Engineer: The target is the protein component of ribonuclease P from Micromonosporaceae: MLAAGQRLRRREDFAATIRNGRRAGRGALVVHYMQSVEARTEPAPRAGFVVSKAVGNAVVRNVVKRRLRHLVRPRLADLPAGSVLVVRALPDAASQRYDILESDLDQALAAVQRPRNRGGRR

The starting nanobody, numbered sequentially along its chain, is: EVQLVESGGGLVQPGGSLRLSCTASGMIDIILTMGWYRQAPGNQRELAATIYTRAPPNYADSVKGRFTISRDKNTVYLQMNSLKPEDTAVYYCHLEEFVGPNGSSDYWGQGTQVTVSS

Where does it sit?

Analyst: On an arginine-rich surface that includes the target's helix residues R11, F14 and K53 and strand residues R23, V50 and R88. All structures and binding effects here come from prediction, with none measured in a laboratory.

Engineer: Would the binder mutations T53→S in CDR2 and P101→V in CDR3 hurt how it sticks?

Analyst: Yes, they're predicted to hurt. T53 only grazes target R23, while P101 rests against target R9 and F14. The variant has no reliable placement, so neither mutation can be singled out.

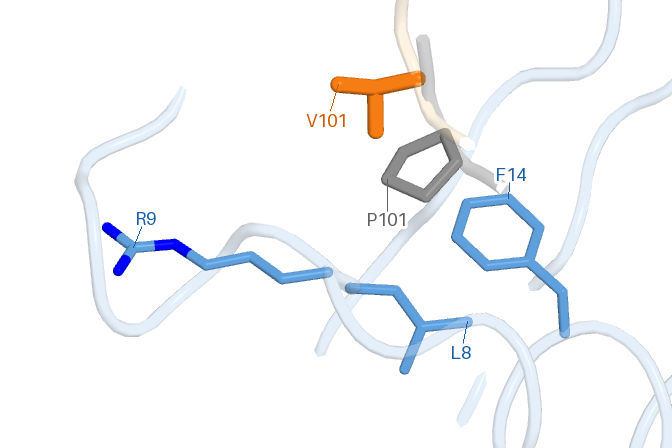
P101→V near target L8, R9 and F14, with the old side chain gray, the new one orange and target residues blue. These views use one predicted model apiece and draw its polar contacts as dashes; the text counts only contacts that most of the models share.

Engineer: Does R54→L in CDR2 strengthen the hold?

Analyst: Yes, predicted binding strengthens. The arginine sits beside target R23, positive against positive. Leucine keeps that contact and adds target A24 and V30, probably trading repulsion for nonpolar packing. This becomes the best design so far.

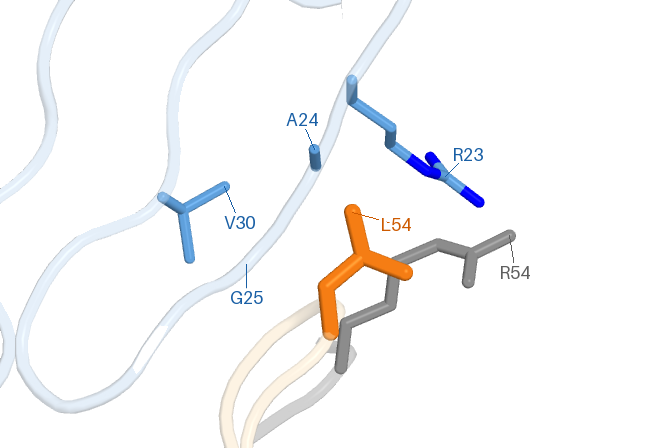
R54→L beside target R23, A24, G25 and V30.

Engineer: Would adding L32→E in CDR1 and Y52→W in CDR2 improve our hit?

Analyst: No, a large predicted setback. L32 lies against target V50 and hydrogen-bonds to target R88 through its backbone, while Y52 covers target L90 and P91. The variant finds no dependable pose. A charge or a larger ring may fit these nonpolar spots poorly.

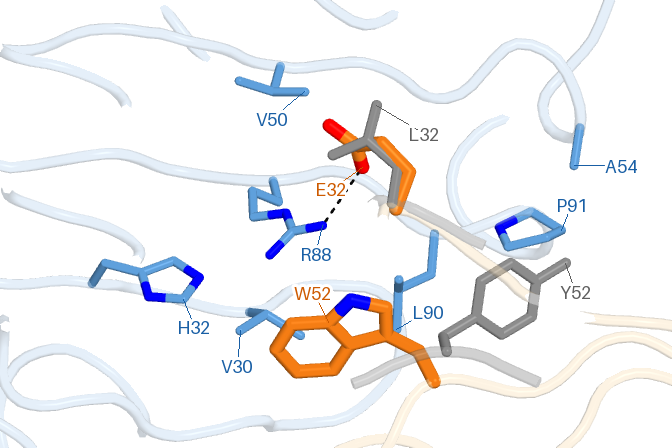
Y52→W and L32→E near target V50, R88, L90 and P91.

Engineer: Is the binder improved by V99→Q and D106→W in CDR3?

Analyst: It appears not; modelled binding worsens. Position 99 keeps its backbone hydrogen bond to target R11. Tryptophan leans on target K53 and A54 but gives up the aspartate's salt bridge to K53, a plausible cost. Contacts with target I18 and L90 also disappear.

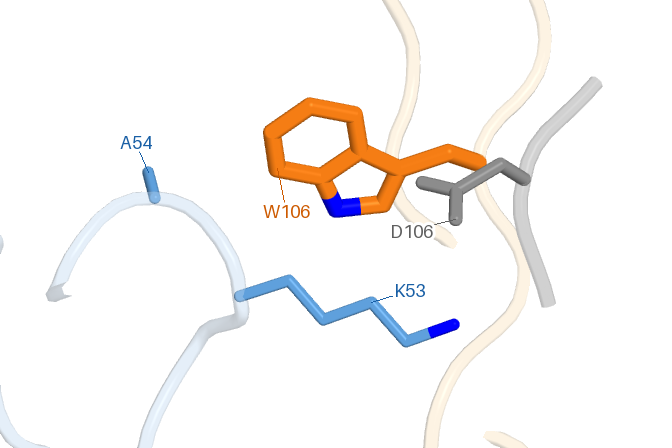
D106→W beside target K53 and A54.

Engineer: True or false: I31→L, L32→E and V99→T would boost affinity.

Analyst: False; predicted affinity drops sharply, with no convincing pose. I31 only brushes target R88, and V99 bonds to target R11 through its backbone. Glutamate again replaces the leucine beside target V50, making it a suspect, though it is never tried alone.

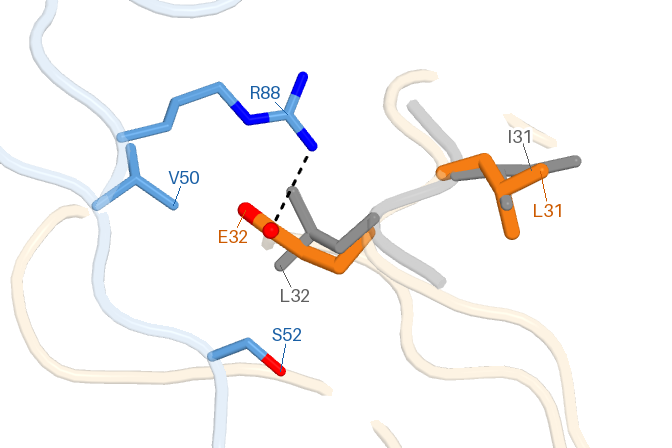
L32→E and I31→L near target V50, S52 and R88.

Engineer: Would E96→N in CDR3 hurt?

Analyst: Yes, it's predicted to hurt badly. E96 hydrogen-bonds to target S52 and the backbone of target K53, and this one mutation leaves the complex uncertain. Asparagine, shorter and neutral, probably cannot replace those bonds on so positive a surface.

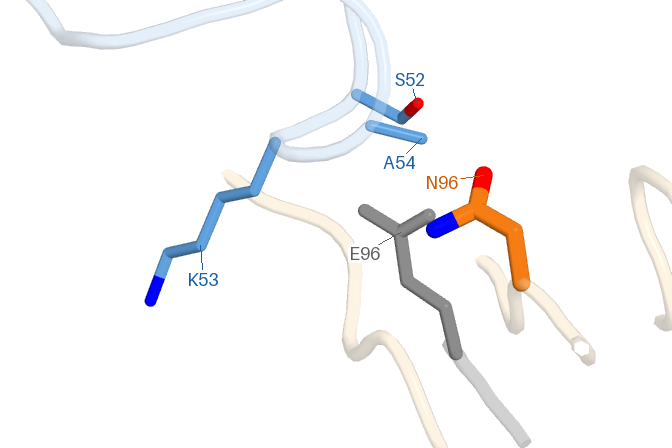
E96→N near target S52, K53 and A54.

Engineer: Do Y52→L, T53→D and L54→V strengthen the hold?

Analyst: No, predicted binding stays roughly where it is. D53 gains a salt bridge to target R88, but the smaller residues at 52 and 54 lose target L90 and A24, and hydrogen bonds to target R88, S52 and K53 go. Gains and losses may cancel, and we keep just R54→L.

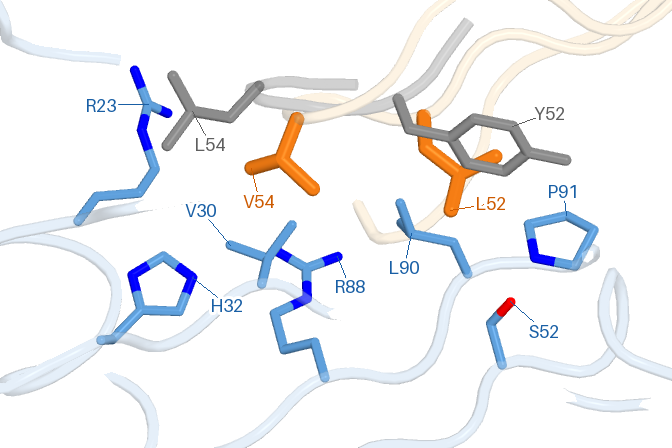
L54→V and Y52→L near target R23, V30, L90 and P91.

Engineer: Would swapping in G100→A and N102→E in CDR3 improve our hit?

Analyst: Yes, a predicted improvement. G100 and N102 hardly reach target R11 and K65, respectively. Alanine now nestles against target R11 and F14, while glutamate forms a salt bridge with target R69 and a backbone hydrogen bond to K65. Both the packing and the charge pairing could help, and both mutations carry forward.

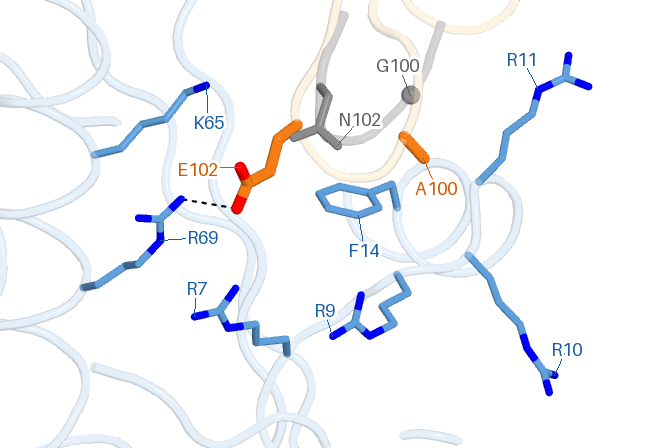
G100→A and N102→E near target R11, F14, K65 and R69.

Engineer: Is the binder improved by Y52→F, L54→F and, in CDR3, F98→L?

Analyst: It appears not; computed binding worsens, and the pose shifts. F52 trades target A54 for L90, and F54 trades target V30 for H32. L98 keeps target F14 and gains a backbone bond to target R11, but loses target V50. These exchanges don't reveal a culprit.

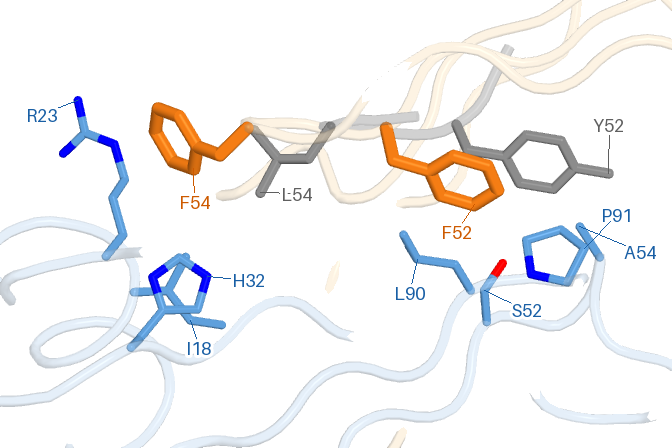
L54→F and Y52→F near target R23, H32, L90 and P91.

Engineer: True or false: L54→G, E97→K and F98→L would boost affinity.

Analyst: True, predicted affinity rises. The pose shifts, and glycine gives up contact with target R23 and V30 for a backbone-to-backbone hydrogen bond with target G25, perhaps because it can approach closely. L98 again bonds to target R11, and touches target F14 and A15. Position 97 has no lasting contact either way. All three join the best design so far, sharing the credit.

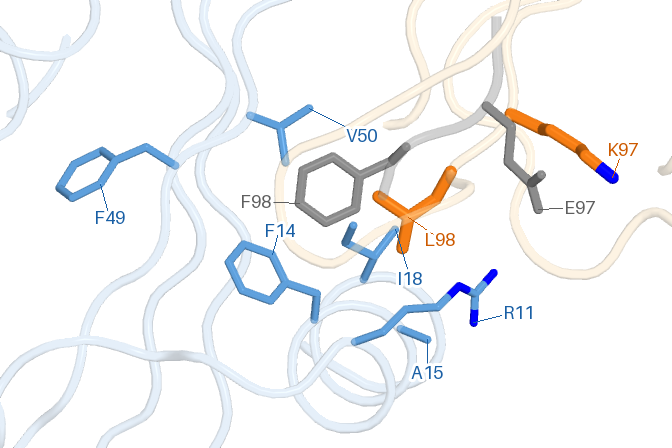
F98→L and E97→K, with target R11, F14, A15 and V50.

Engineer: Would T53→Y, E96→Y and P101→Q hurt?

Analyst: Yes, severely, by prediction, and no trustworthy pose remains. T53 has only glancing contacts, but E96 now pairs with target R88, and P101 sits against target R9, R10, R11 and F14. Given the asparagine result, losing E96 may be enough.

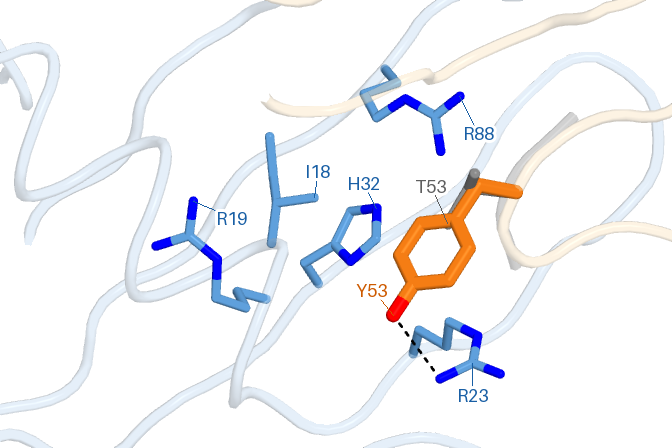
T53→Y near target R23, H32 and R88.

Engineer: Do E96→L, P101→I and E102→N strengthen the hold?

Analyst: No, predicted binding gets far weaker, without a settled pose. Besides the proline, this removes the glutamates paired with target R88 and K65, and E102 also bonds to the backbone of target F49. Losing two acids plausibly costs a lot among so many basic residues.

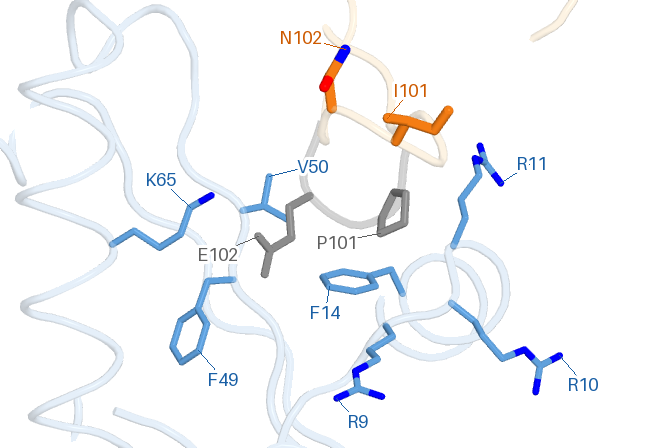
E102→N and P101→I, laid onto the earlier design's pose, near target R11, F14, F49 and K65.

Engineer: Would swapping in V99→T and S105→E in CDR3 improve our hit?

Analyst: No, it's a lateral change in the predictions, and we keep neither. Position 99 skims target R11 before and after, and 105 has no consistent contact. An extra acid seems to offer little without a partner.

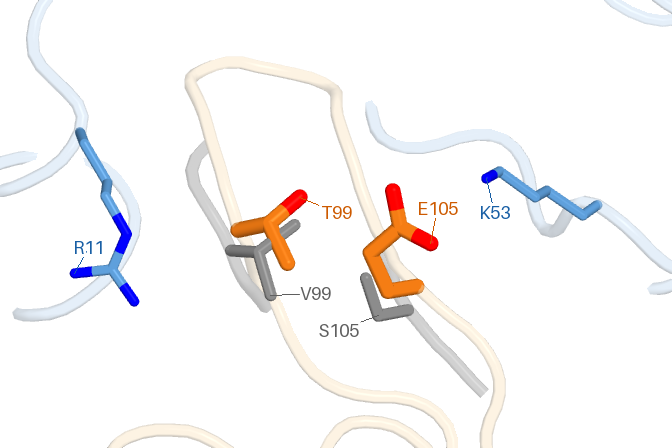
V99→T and S105→E, with target R11 and K53.

Engineer: Is the binder improved by G54→V and, in CDR3, S104→M?

Analyst: It appears not; modelled binding worsens greatly. Valine touches target R23, A24 and V30 but loses the backbone bond to target G25. Methionine keeps the backbone bond to target K53 and adds target V50, V51 and S52. The lost bond or crowding could matter, but valine is tolerated in an earlier trial, so the cause is unclear.

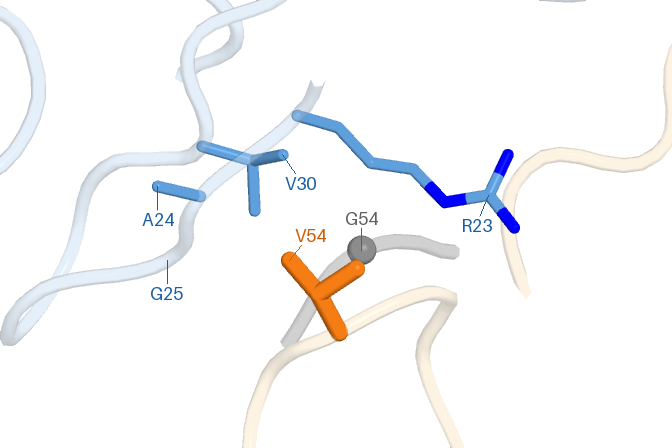
G54→V beside target R23, A24, G25 and V30.

Engineer: True or false: I30→Q and T33→E in CDR1, with P101→Y, would boost affinity.

Analyst: False; expected affinity falls steeply, and the binder can't be placed with confidence. I30 covers target A15, I18 and R19, T33 hydrogen-bonds to target R88, and P101 sits by target F14. A polar residue at 30 or a bulky one at 101 may spoil that nonpolar fit.

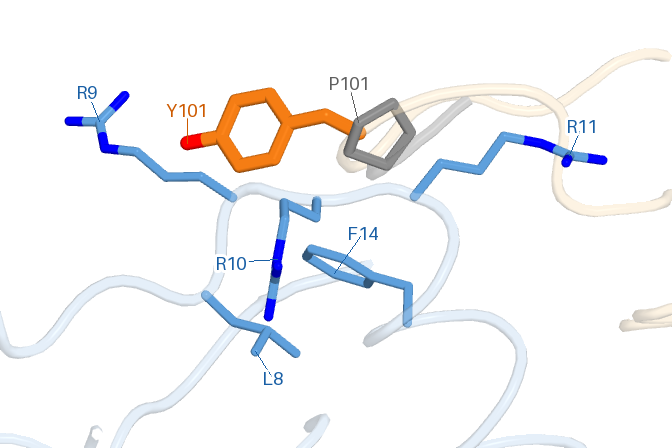
P101→Y near target R9, R10, R11 and F14.

Engineer: Would T33→N, N58→K in CDR2 and D106→E hurt?

Analyst: No, they're predicted to help, actually. N33 drops the hydrogen bond to target R88 and just grazes target S52. Position 58 goes from no regular contact to a salt bridge with target D92, and the longer E106 reaches further against target K53. Binder T53 gains a backbone bond to R88, while E96 swaps its R88 salt bridge for K53 contacts. The new charge pair may contribute, and all three carry forward.

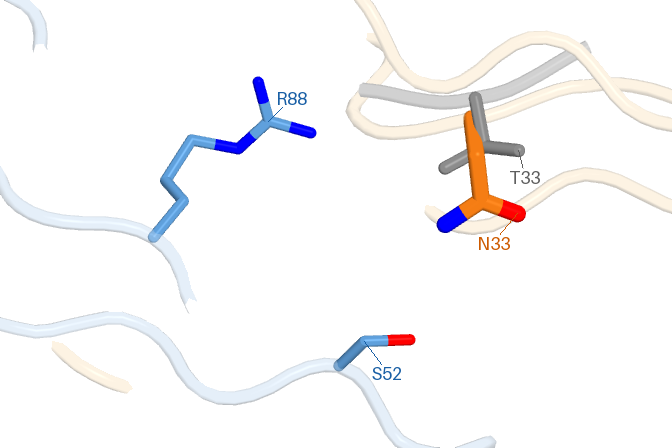
T33→N near target S52 and R88.

Engineer: Do D29→V in CDR1, Y52→R and T53→R strengthen the hold?

Analyst: No, predicted binding is much weaker, with no credible pose. D29 pairs with target R11, Y52 covers target L90 and P91, and T53 bonds to target R88. Removing an acid and adding two arginines probably invites repulsion.

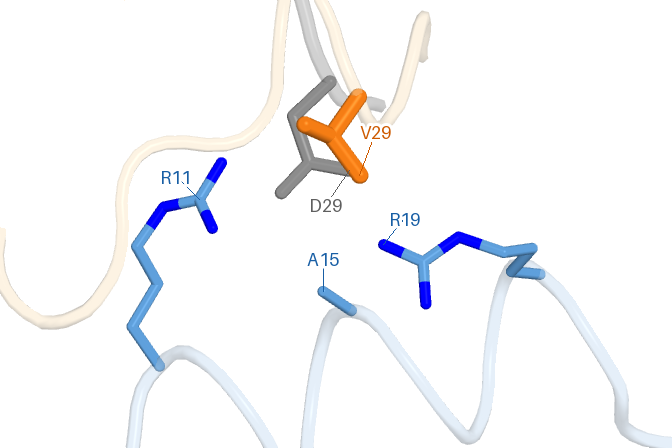
D29→V, laid onto the earlier design's pose, near target R11, A15 and R19.

Engineer: Would swapping in L98→Y improve our hit?

Analyst: No, computed binding is about level. Tyrosine still touches target R11 and F14 and reaches target I18 and V50, but loses target A15 and the backbone bond to R11. The spot seems to accept either size, and leucine stays.

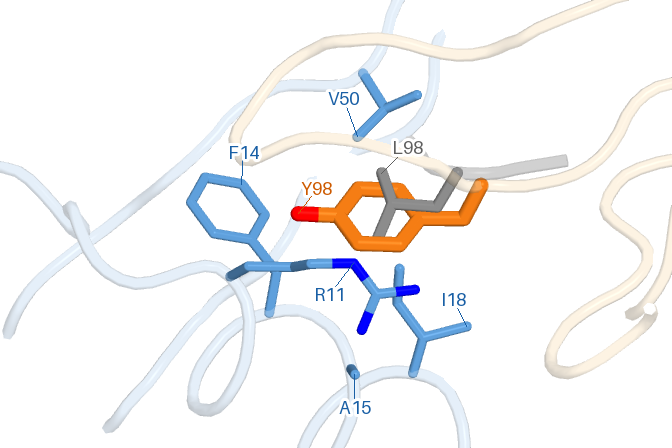
L98→Y among target R11, F14, A15, I18 and V50.

Engineer: Which design comes out best overall?

Analyst: The one carrying T33→N, R54→G, N58→K, E97→K, F98→L, G100→A, N102→E and D106→E. It is predicted to bind far better than the start, with a confident interface: EVQLVESGGGLVQPGGSLRLSCTASGMIDIILNMGWYRQAPGNQRELAATIYTGAPPKYADSVKGRFTISRDKNTVYLQMNSLKPEDTAVYYCHLEKLVAPEGSSEYWGQGTQVTVSS

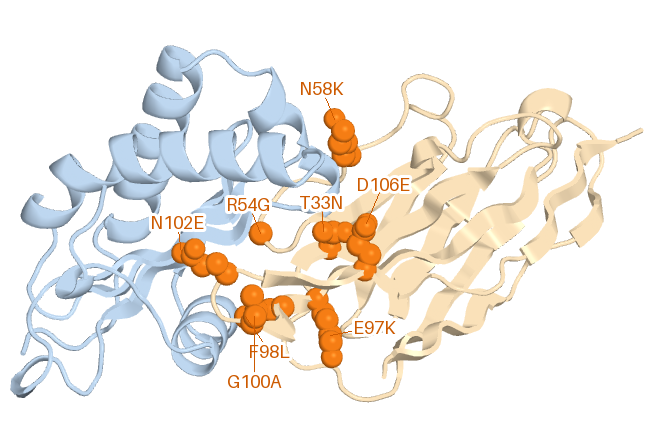
The whole final complex, with the target pale blue, the binder pale orange and side chains that differ from the start as orange spheres.

Engineer: So what does this target want from a binder?

Analyst: The predictions favor acids with definite partners: binder E96 at target S52 and K53, D29 at target R11, and E102 at target K65 and R69. Lysine suits 58, opposite target D92. They also favor nonpolar cover, with I30, L98 and P101 over the target's F14, A15 and I18 patch, leucine at 32, and Y52 over target L90 and P91. At 54, leucine beats arginine, and the best design uses glycine to meet the backbone of target G25.

They disfavor replacing E96 or putting a positive charge beside target R23. Glutamate at 32, substitutes for P101 and arginines at 52 and 53 also fare poorly, though only ever alongside other mutations.